The binder covers a surface of the ribonuclease P protein component where a helix rich in charged residues lies beside a strand and several loops bearing nonpolar side chains. The binder is a nanobody, and both chains are numbered sequentially, without an antibody numbering scheme.

Target sequence: MGQNPKRLLKRAEFLAVRRGEKRRGRFFLVEVLDRGDGGVPRVGYTVTKKVGNAVVRNRVRRRLKEAVRVHAADDMVPGNDYVIVGRDDALRAPFGQLKAELSRRFRGTR

Starting nanobody: QLQLVESGGGLVQAGGSLRLSCTASGRGFFMGWFRQGPGKEREFVALITSRGGRTYYADSVKGRFTISRDNAKNTLYLQMNSLKSEDTAVYYCAAFGISPTTGDIEEYWGKGTRVTVSS

Predicted structure:
């Protein structure tokens, strides 16, 4: 049996999270939905259009994905779905601060 | 690719104990145990975070099962005490990481180890 990479949030799941709890960070917004099932957390990413062109938005997206991958993912809560909404402040944020703030928003702490 | 190998399964009488092990070639942000009983869907048993050591358990096993890990050996454990016939299942080790390419959650599963609890 081969490895089976996790599939992206489907559009309906993504939209459901967008209506959930808002956890504002210094550089982004994290939207959270508790599915109630205790299962593996899921994460999606979006970047507001006002951040810039596609190149700039992709750079912000990559920074957020990397911060989650190397650090903040540990702080996700089973049963939760997350959407990270990147803003222009995320482009210039020091990476250490980006990681720490994402961790706090995933845990739900101030 | 993350590789996971379970061991420690076997036959045990109700009320007894077993300790499952899972050796891993790396880490995810979560690692855990899932199980599939006869005629049932695979279900969550326990999860542990990589960095923080936070643990999560299914209600059916709380107080009886303990998940732990040895980061130096890249080994995940499940201590199963006060076993019941309902705990009979194939137990799977799992790890959950994030793709450096896509940012998606990646699931890695072992082949499973069988646990049979006789009454």
């Amino acid at each position: 049996m081969g490895q089976n990479p996790k599939r992206l949030l489907k559009r309906a799941e993504f939209l459901a999270v967008r209506r959930g709890e808002k956890r504002r960070g210094r550089f982004f917004l994290v939207e959270v939905l508790d599915r109630g099932d205790g299962g593996v957390p899921r994460v999606g990413y979006t970047v507001t259009k006002k951040v810039g062109n596609a190149v700039v938005r992709n750079r912000v997206r990559r920074r957020l994905k990397e911060a989650v991958r190397v650090h903040a993912a540990d702080d996700m809560v089973p049963g939760n779905d997350y959407v990270i909404v990147g803003r222009d402040d995320a482009l210039r944020a020091p990476f250490g601060q980006l990681k720490a703030e994402l961790s706090r928003r995933f845990r739900g702490t101030r | 690719q993350l590789q996971l190998v379970e061991s420690g399964g076997g036959l045990v009488q109700a009320g007894g104990s077993l300790r499952l092990s899972c050796t891993a070639s790396g880490r995810g942000f979560f690692m855990g145990w899932f199980r599939q009983g006869p005629g049932k869907e695979r279900e969550f048993v326990a999860l542990i975070t990589s960095r923080g050591g936070r643990t999560y358990y299914a209600d059916s096993v709380k107080g009886r099962f303990t998940i732990s890990r040895d980061n130096a050996k890249n080994t995940l454990y499940l201590q199963m005490n006060s076993l019941k016939s309902e705990d009979t299942a194939v137990y799977y080790c799992a790890a959950f990481g994030i793709s450096p390419t896509t940012g998606d959650i990646e699931e890695y599963w072992g082949k499973g180890t069988r646990v049979t609890v006789s009454s």

All structures and binding outcomes here are computational estimates, and none has been measured. Each variant mutates the running best, which is initially the starting nanobody.

## Variant 1

Q: Binder Phe30 rests on target Pro41 and Pro78, Ile98 on target Arg69 and Ala73, and Glu107 on target Lys6. What do F30P, I98F and E107D do together?

A: Predicted affinity falls steeply. The nanobody cannot be placed with confidence, so contacts cannot show which mutation is responsible.

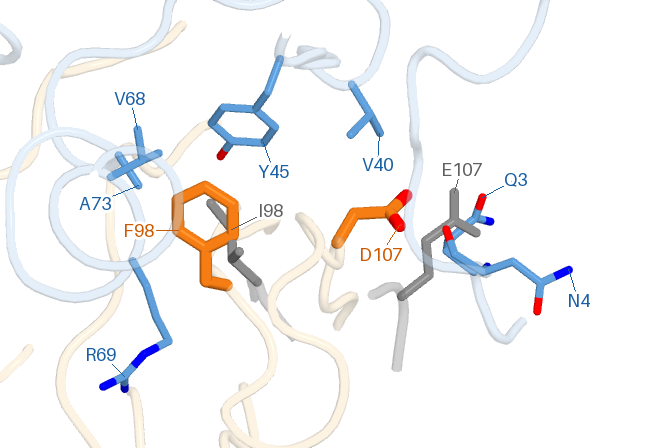
I98F and E107D near target Gln3, Asn4, Arg69 and Ala73, with old side chains gray, new ones orange and target residues blue. Each close-up shows one of several predicted models, with close polar atoms joined by dashes; the text follows the consensus of the predictions, so the two can differ.

## Variant 2

Q: Binder Arg51 hydrogen-bonds to target His71 and Asp74, Arg54 engages target Asp74 and Asp75, and Ile105 pairs its backbone with that of target Lys6. How do R51P, R54T and I105V fare?

A: They are predicted to impair binding severely, and no reliable pose emerges. Removing two positive charges beside the target's aspartates is a plausible cause, though no mutation is isolated.

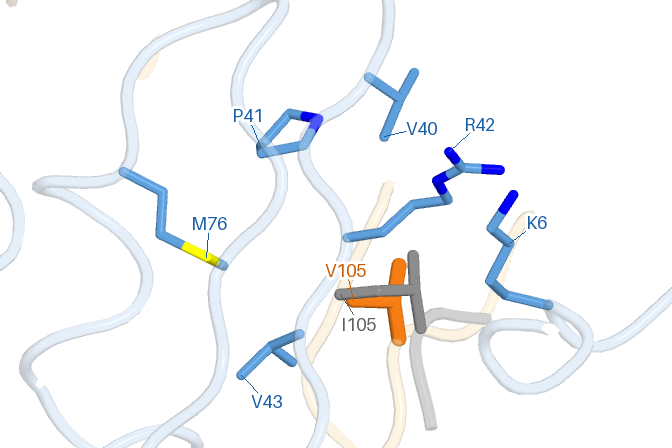
I105V, overlaid on the earlier pose, near target Lys6, Val40, Pro41 and Met76.

## Variant 3

Q: Binder Thr49 grazes target Asp74, while Arg54 bonds to that residue's backbone and forms a salt bridge with target Asp75. What follows from T49W and R54I?

A: The variant underperforms badly in silico and has no dependable pose. The added bulk, the lost charge or both could be at fault.

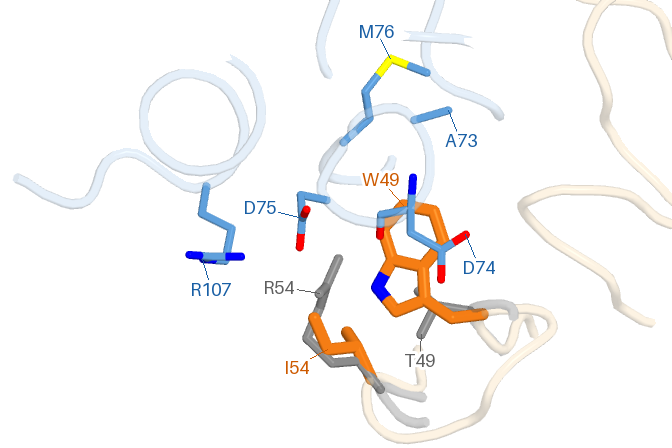
T49W and R54I, overlaid on the earlier pose, near target Asp74 and Asp75.

## Variant 4

Q: Binder Phe30 lies against target Pro41 and Pro78. What does F30L do alone?

A: Predicted affinity rises, and this becomes the running best. Leu30 only brushes the two prolines, so extra contact there does not explain the gain. A smaller, flexible hydrophobic side chain may let the surrounding loops settle more comfortably.

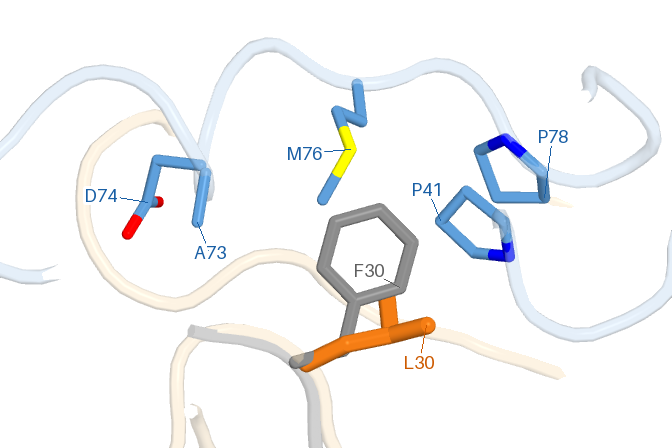
F30L beside target Pro41, Met76 and Pro78.

## Variant 5

Q: Binder Ile98 sits against target Arg69 and Ala73, and Ile105 now meets target Leu8. What is the effect of I98Y with I105V?

A: The pair is expected to reduce affinity greatly, and the binding geometry becomes uncertain. Tyrosine may crowd the target helix, but its effect cannot be separated from that of valine.

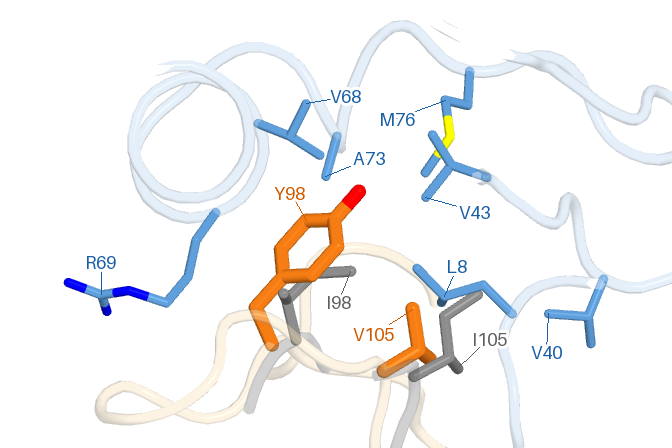
I98Y and I105V, overlaid on the earlier pose, near target Leu8, Arg69 and Ala73.

## Variant 6

Q: Binder Arg51 hydrogen-bonds to target His71 and Asp74 and pairs its charge with target Asp75. How does R51N compare?

A: It is predicted to weaken binding sharply. Asn51 keeps only a faint contact with target Asp74. Short and neutral, asparagine probably cannot replace arginine's reach and charge at this acidic patch.

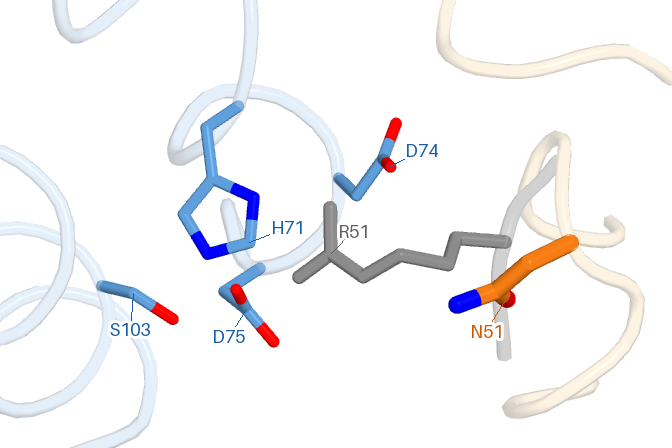
R51N beside target His71, Asp74 and Asp75.

## Variant 7

Q: Binder Phe96 leans on target Val40. What happens with F96W?

A: Predicted affinity is essentially unchanged, and the running best keeps phenylalanine. Tryptophan meets the same valine, while contacts elsewhere are both gained and lost. The position seems to accept either ring.

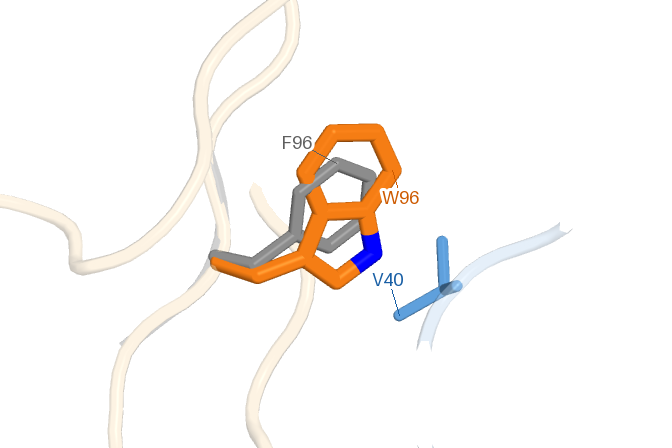
F96W beside target Val40.

## Variant 8

Q: Binder Ser50 bonds through its backbone to target Asp74, Ile105 contacts target Leu8, and Tyr108 skims target Met1 and Gln3. What do S50R, I105M and Y108N bring?

A: This variant outperforms the running best in silico, and all three mutations carry forward. Arg50 forms a salt bridge with target Asp74, Met105 lightly contacts target residues including Val40 and Met76, and Asn108 has no lasting partner. The new charge pair is the likeliest contributor, although it is not tested alone.

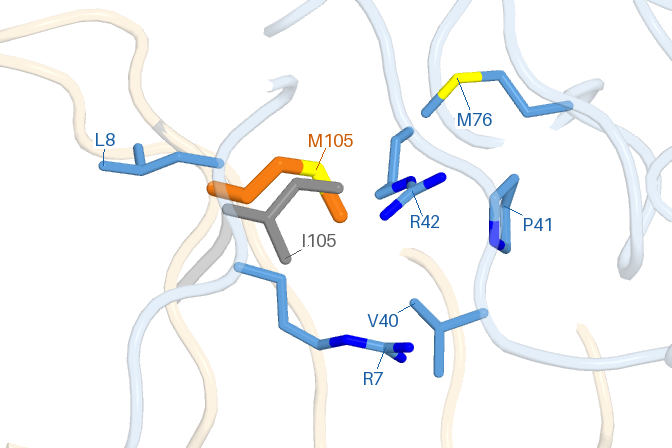
I105M near target Leu8, Val40, Pro41 and Met76.

## Variant 9

Q: Binder Asn108 makes no consistent contact with the target. What does the reversal N108Y do?

A: Predicted affinity holds level, so Asn108 stays. Tyrosine rests on target Gln3 without evident benefit, suggesting that the preceding gain comes from binder position 50, 105 or both.

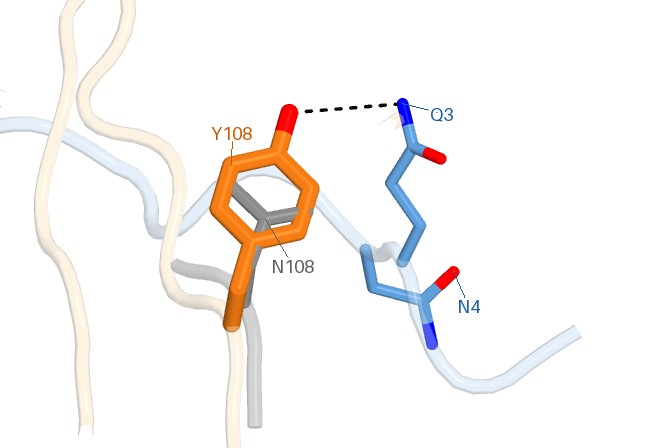
N108Y beside target Gln3 and Asn4.

## Variant 10

Q: Binder Leu30 now nestles against target Val40 and Pro41, and Arg50 pairs with target Asp74. How do L30Y and R50L fare?

A: A large fall in predicted affinity follows, with no trustworthy pose. Leucine cannot form the salt bridge, and tyrosine returns a ring to position 30, so either may contribute.

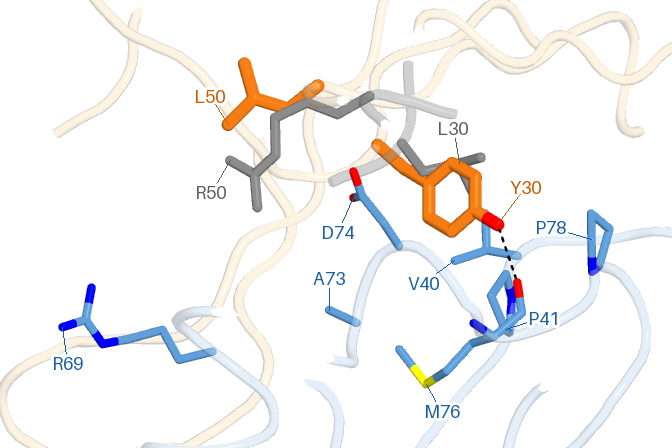
L30Y and R50L near target Val40, Pro41 and Asp74.

## Variant 11

Q: Binder Arg51 contacts target His71 and forms salt bridges with target Asp74 and Asp75. What comes of R51Y?

A: The mutation is predicted to impair binding heavily. Tyr51 scarcely reaches target Asp74, and a new salt bridge between binder Glu107 and target Lys6 does not compensate. Together with R51N, this suggests that neither size nor polarity substitutes for positive charge.

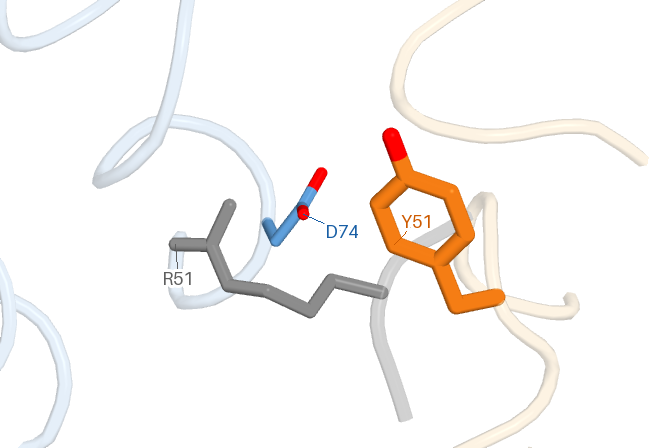
R51Y beside target Asp74, with the earlier binder overlaid on the new pose.

## Variant 12

Q: Binder Met105 loosely contacts target Lys6, Arg7, Val40, Pro41 and Met76, while Glu107 forms a salt bridge with target Arg7. What do M105V and E107G do?

A: They are expected to enhance affinity, and both enter the running best. Val105 lightly touches target Val40 through Val43 and Met76, and Gly107 grazes target Asn4. Binder Phe29, Leu47 and Ile98 gain packing on target Pro41, Gly39 and Ala73, respectively, while binder Arg51 loses two hydrogen bonds but keeps its salt bridges. The smaller residues may allow a fit that outweighs the lost contacts, though their separate shares are unknown.

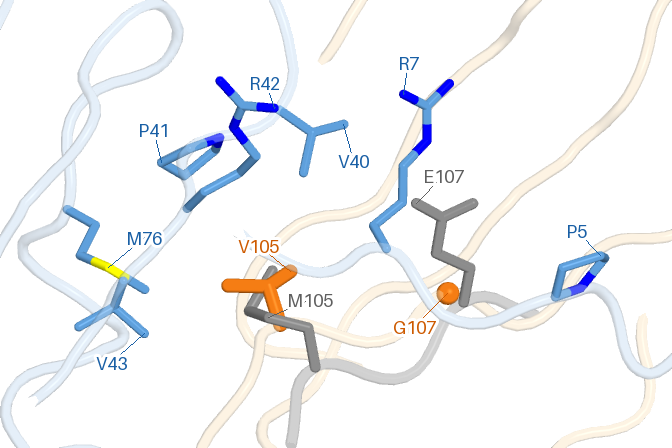
M105V and E107G near target Arg7, Val40, Pro41 and Met76.

## Variant 13

Q: Binder Arg50 pairs with target Asp74, and Ile98 fits against target Val68, Arg69 and Ala73. What is the result of R50G with I98F?

A: The variant underperforms by a wide margin in silico. Gly50 has no salt bridge, and binder Arg51 loses its bridge to target Asp75. Phe98 keeps the helix contacts and adds target Val43. Lost charge pairing may explain the drop, but the ring could also be unsettling the fit.

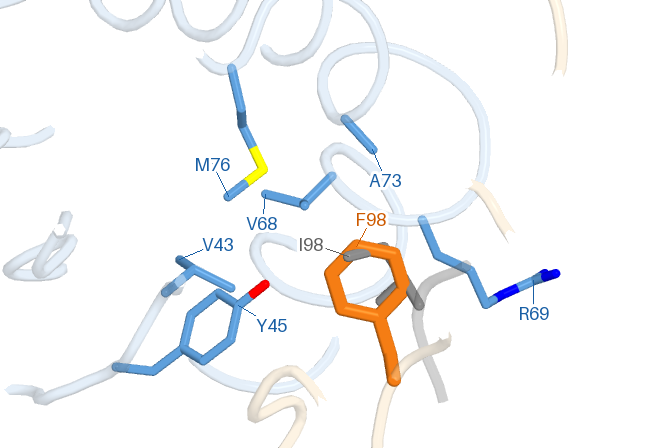
I98F among target Val43, Val68, Arg69 and Ala73.

## Variant 14

Q: Binder Arg51 bridges target Asp74 and Asp75 while lying near the like charge of target Arg107. Binder Pro100 rests on target Arg69, and the Gly103 backbone bonds to target Tyr45. How do R51I, P100D and G103I compare?

A: Predicted affinity plunges, and no convincing pose remains. Losing Arg51 could suffice, judging from its single mutations, and replacing proline and glycine may also reshape their loop.

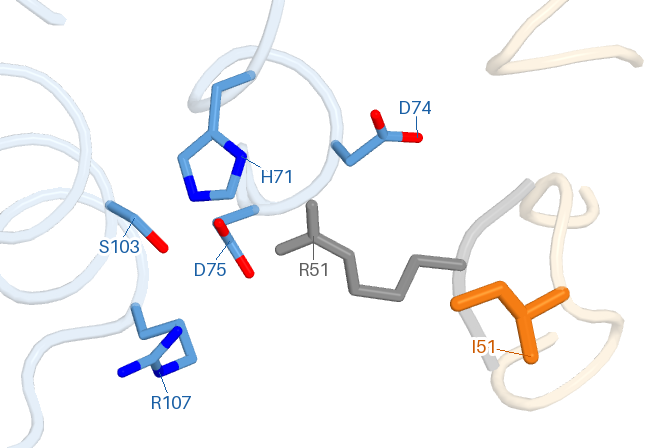
R51I, overlaid on the earlier pose, near target Asp74, Asp75 and Arg107.

## Variant 15

Q: Binder Ile98 contacts target Val68, Arg69 and Ala73, and Asn108 just reaches target Asn4. What do I98F and N108L do?

A: They are predicted to weaken binding greatly. Phe98 meets the same three residues and Leu108 finds no stable partner, but the nanobody shifts. Binder Phe29 and Leu30 lose packing, while binder Arg54 regains target Asp74 and Asp75. Since position 108 tolerates both asparagine and tyrosine, the ring at 98 is the likelier cause.

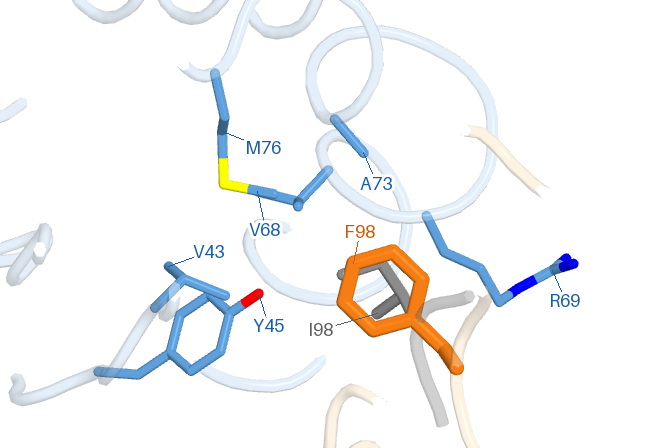
I98F near target Tyr45, Val68, Arg69 and Ala73.

## Variant 16

Q: Binder Leu47 lies on target Gly39 and Pro78, while Arg54 has no persistent target contact in the running best. What follows from L47V and R54L?

A: Predicted affinity stays about the same, and neither mutation is kept. Val47 retains target Pro78, and Leu54 remains unengaged. Arg54 appears dispensable here, perhaps because binder Arg50 and Arg51 already occupy the aspartates.

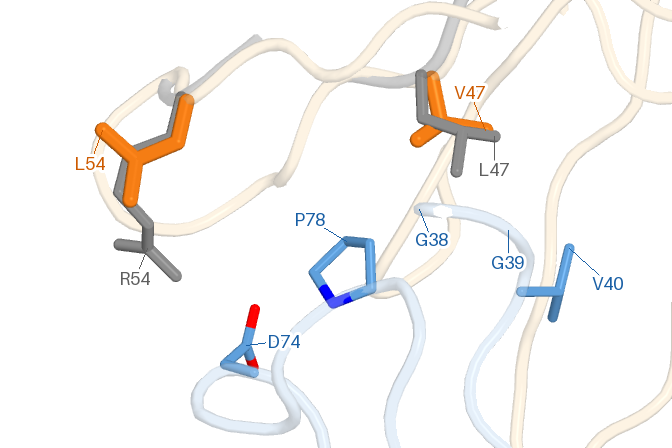
L47V and R54L near target Gly39, Asp74 and Pro78.

## What the predictions favor

The overall best is variant 12, which far outperforms the start in silico and has a confidently modelled interface. It carries F30L, S50R, I105V, E107G and Y108N.

Final nanobody: QLQLVESGGGLVQAGGSLRLSCTASGRGFLMGWFRQGPGKEREFVALITRRGGRTYYADSVKGRFTISRDNAKNTLYLQMNSLKSEDTAVYYCAAFGISPTTGDVEGNWGKGTRVTVSS

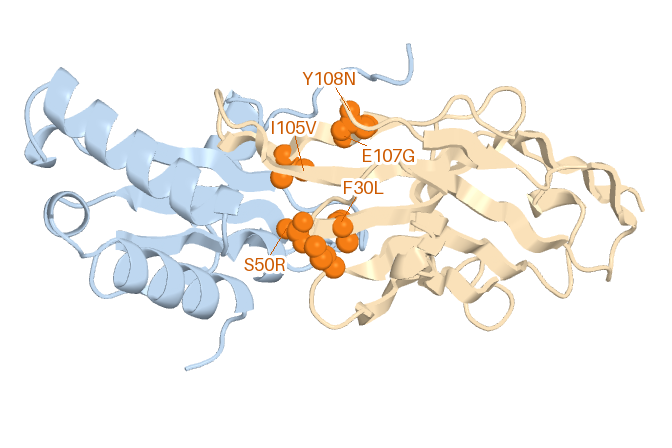
The whole final complex, with the target pale blue, the binder pale orange and side chains that differ from the start as orange spheres.

The predictions favor long, positive side chains facing target Asp74 and Asp75. The evidence is strongest for binder Arg51, where two single replacements each sharply lower predicted affinity. Support for Arg50 comes only from combined mutations.

Nonpolar packing carries much of the remaining interface. Binder Phe29 spans target Pro41, Ala73 and Met76, binder Leu30, Phe34 and Phe96 gather around target Val40, and binder Leu47 and Tyr56 cover target Pro78. Binder Ile98 and Pro100 lie along the helix, while the backbones of binder Thr102 and Gly103 bond to target Lys65 and Tyr45, respectively.

On the binder, the predictions favor leucine over phenylalanine at 30 and the compact pair Val105 and Gly107, with some latitude at 47, 54, 96 and 108. They argue against removing the positive charges at 50 and 51. They also argue against an aromatic ring at 98, which accompanies a large predicted loss every time it appears, although always alongside other mutations.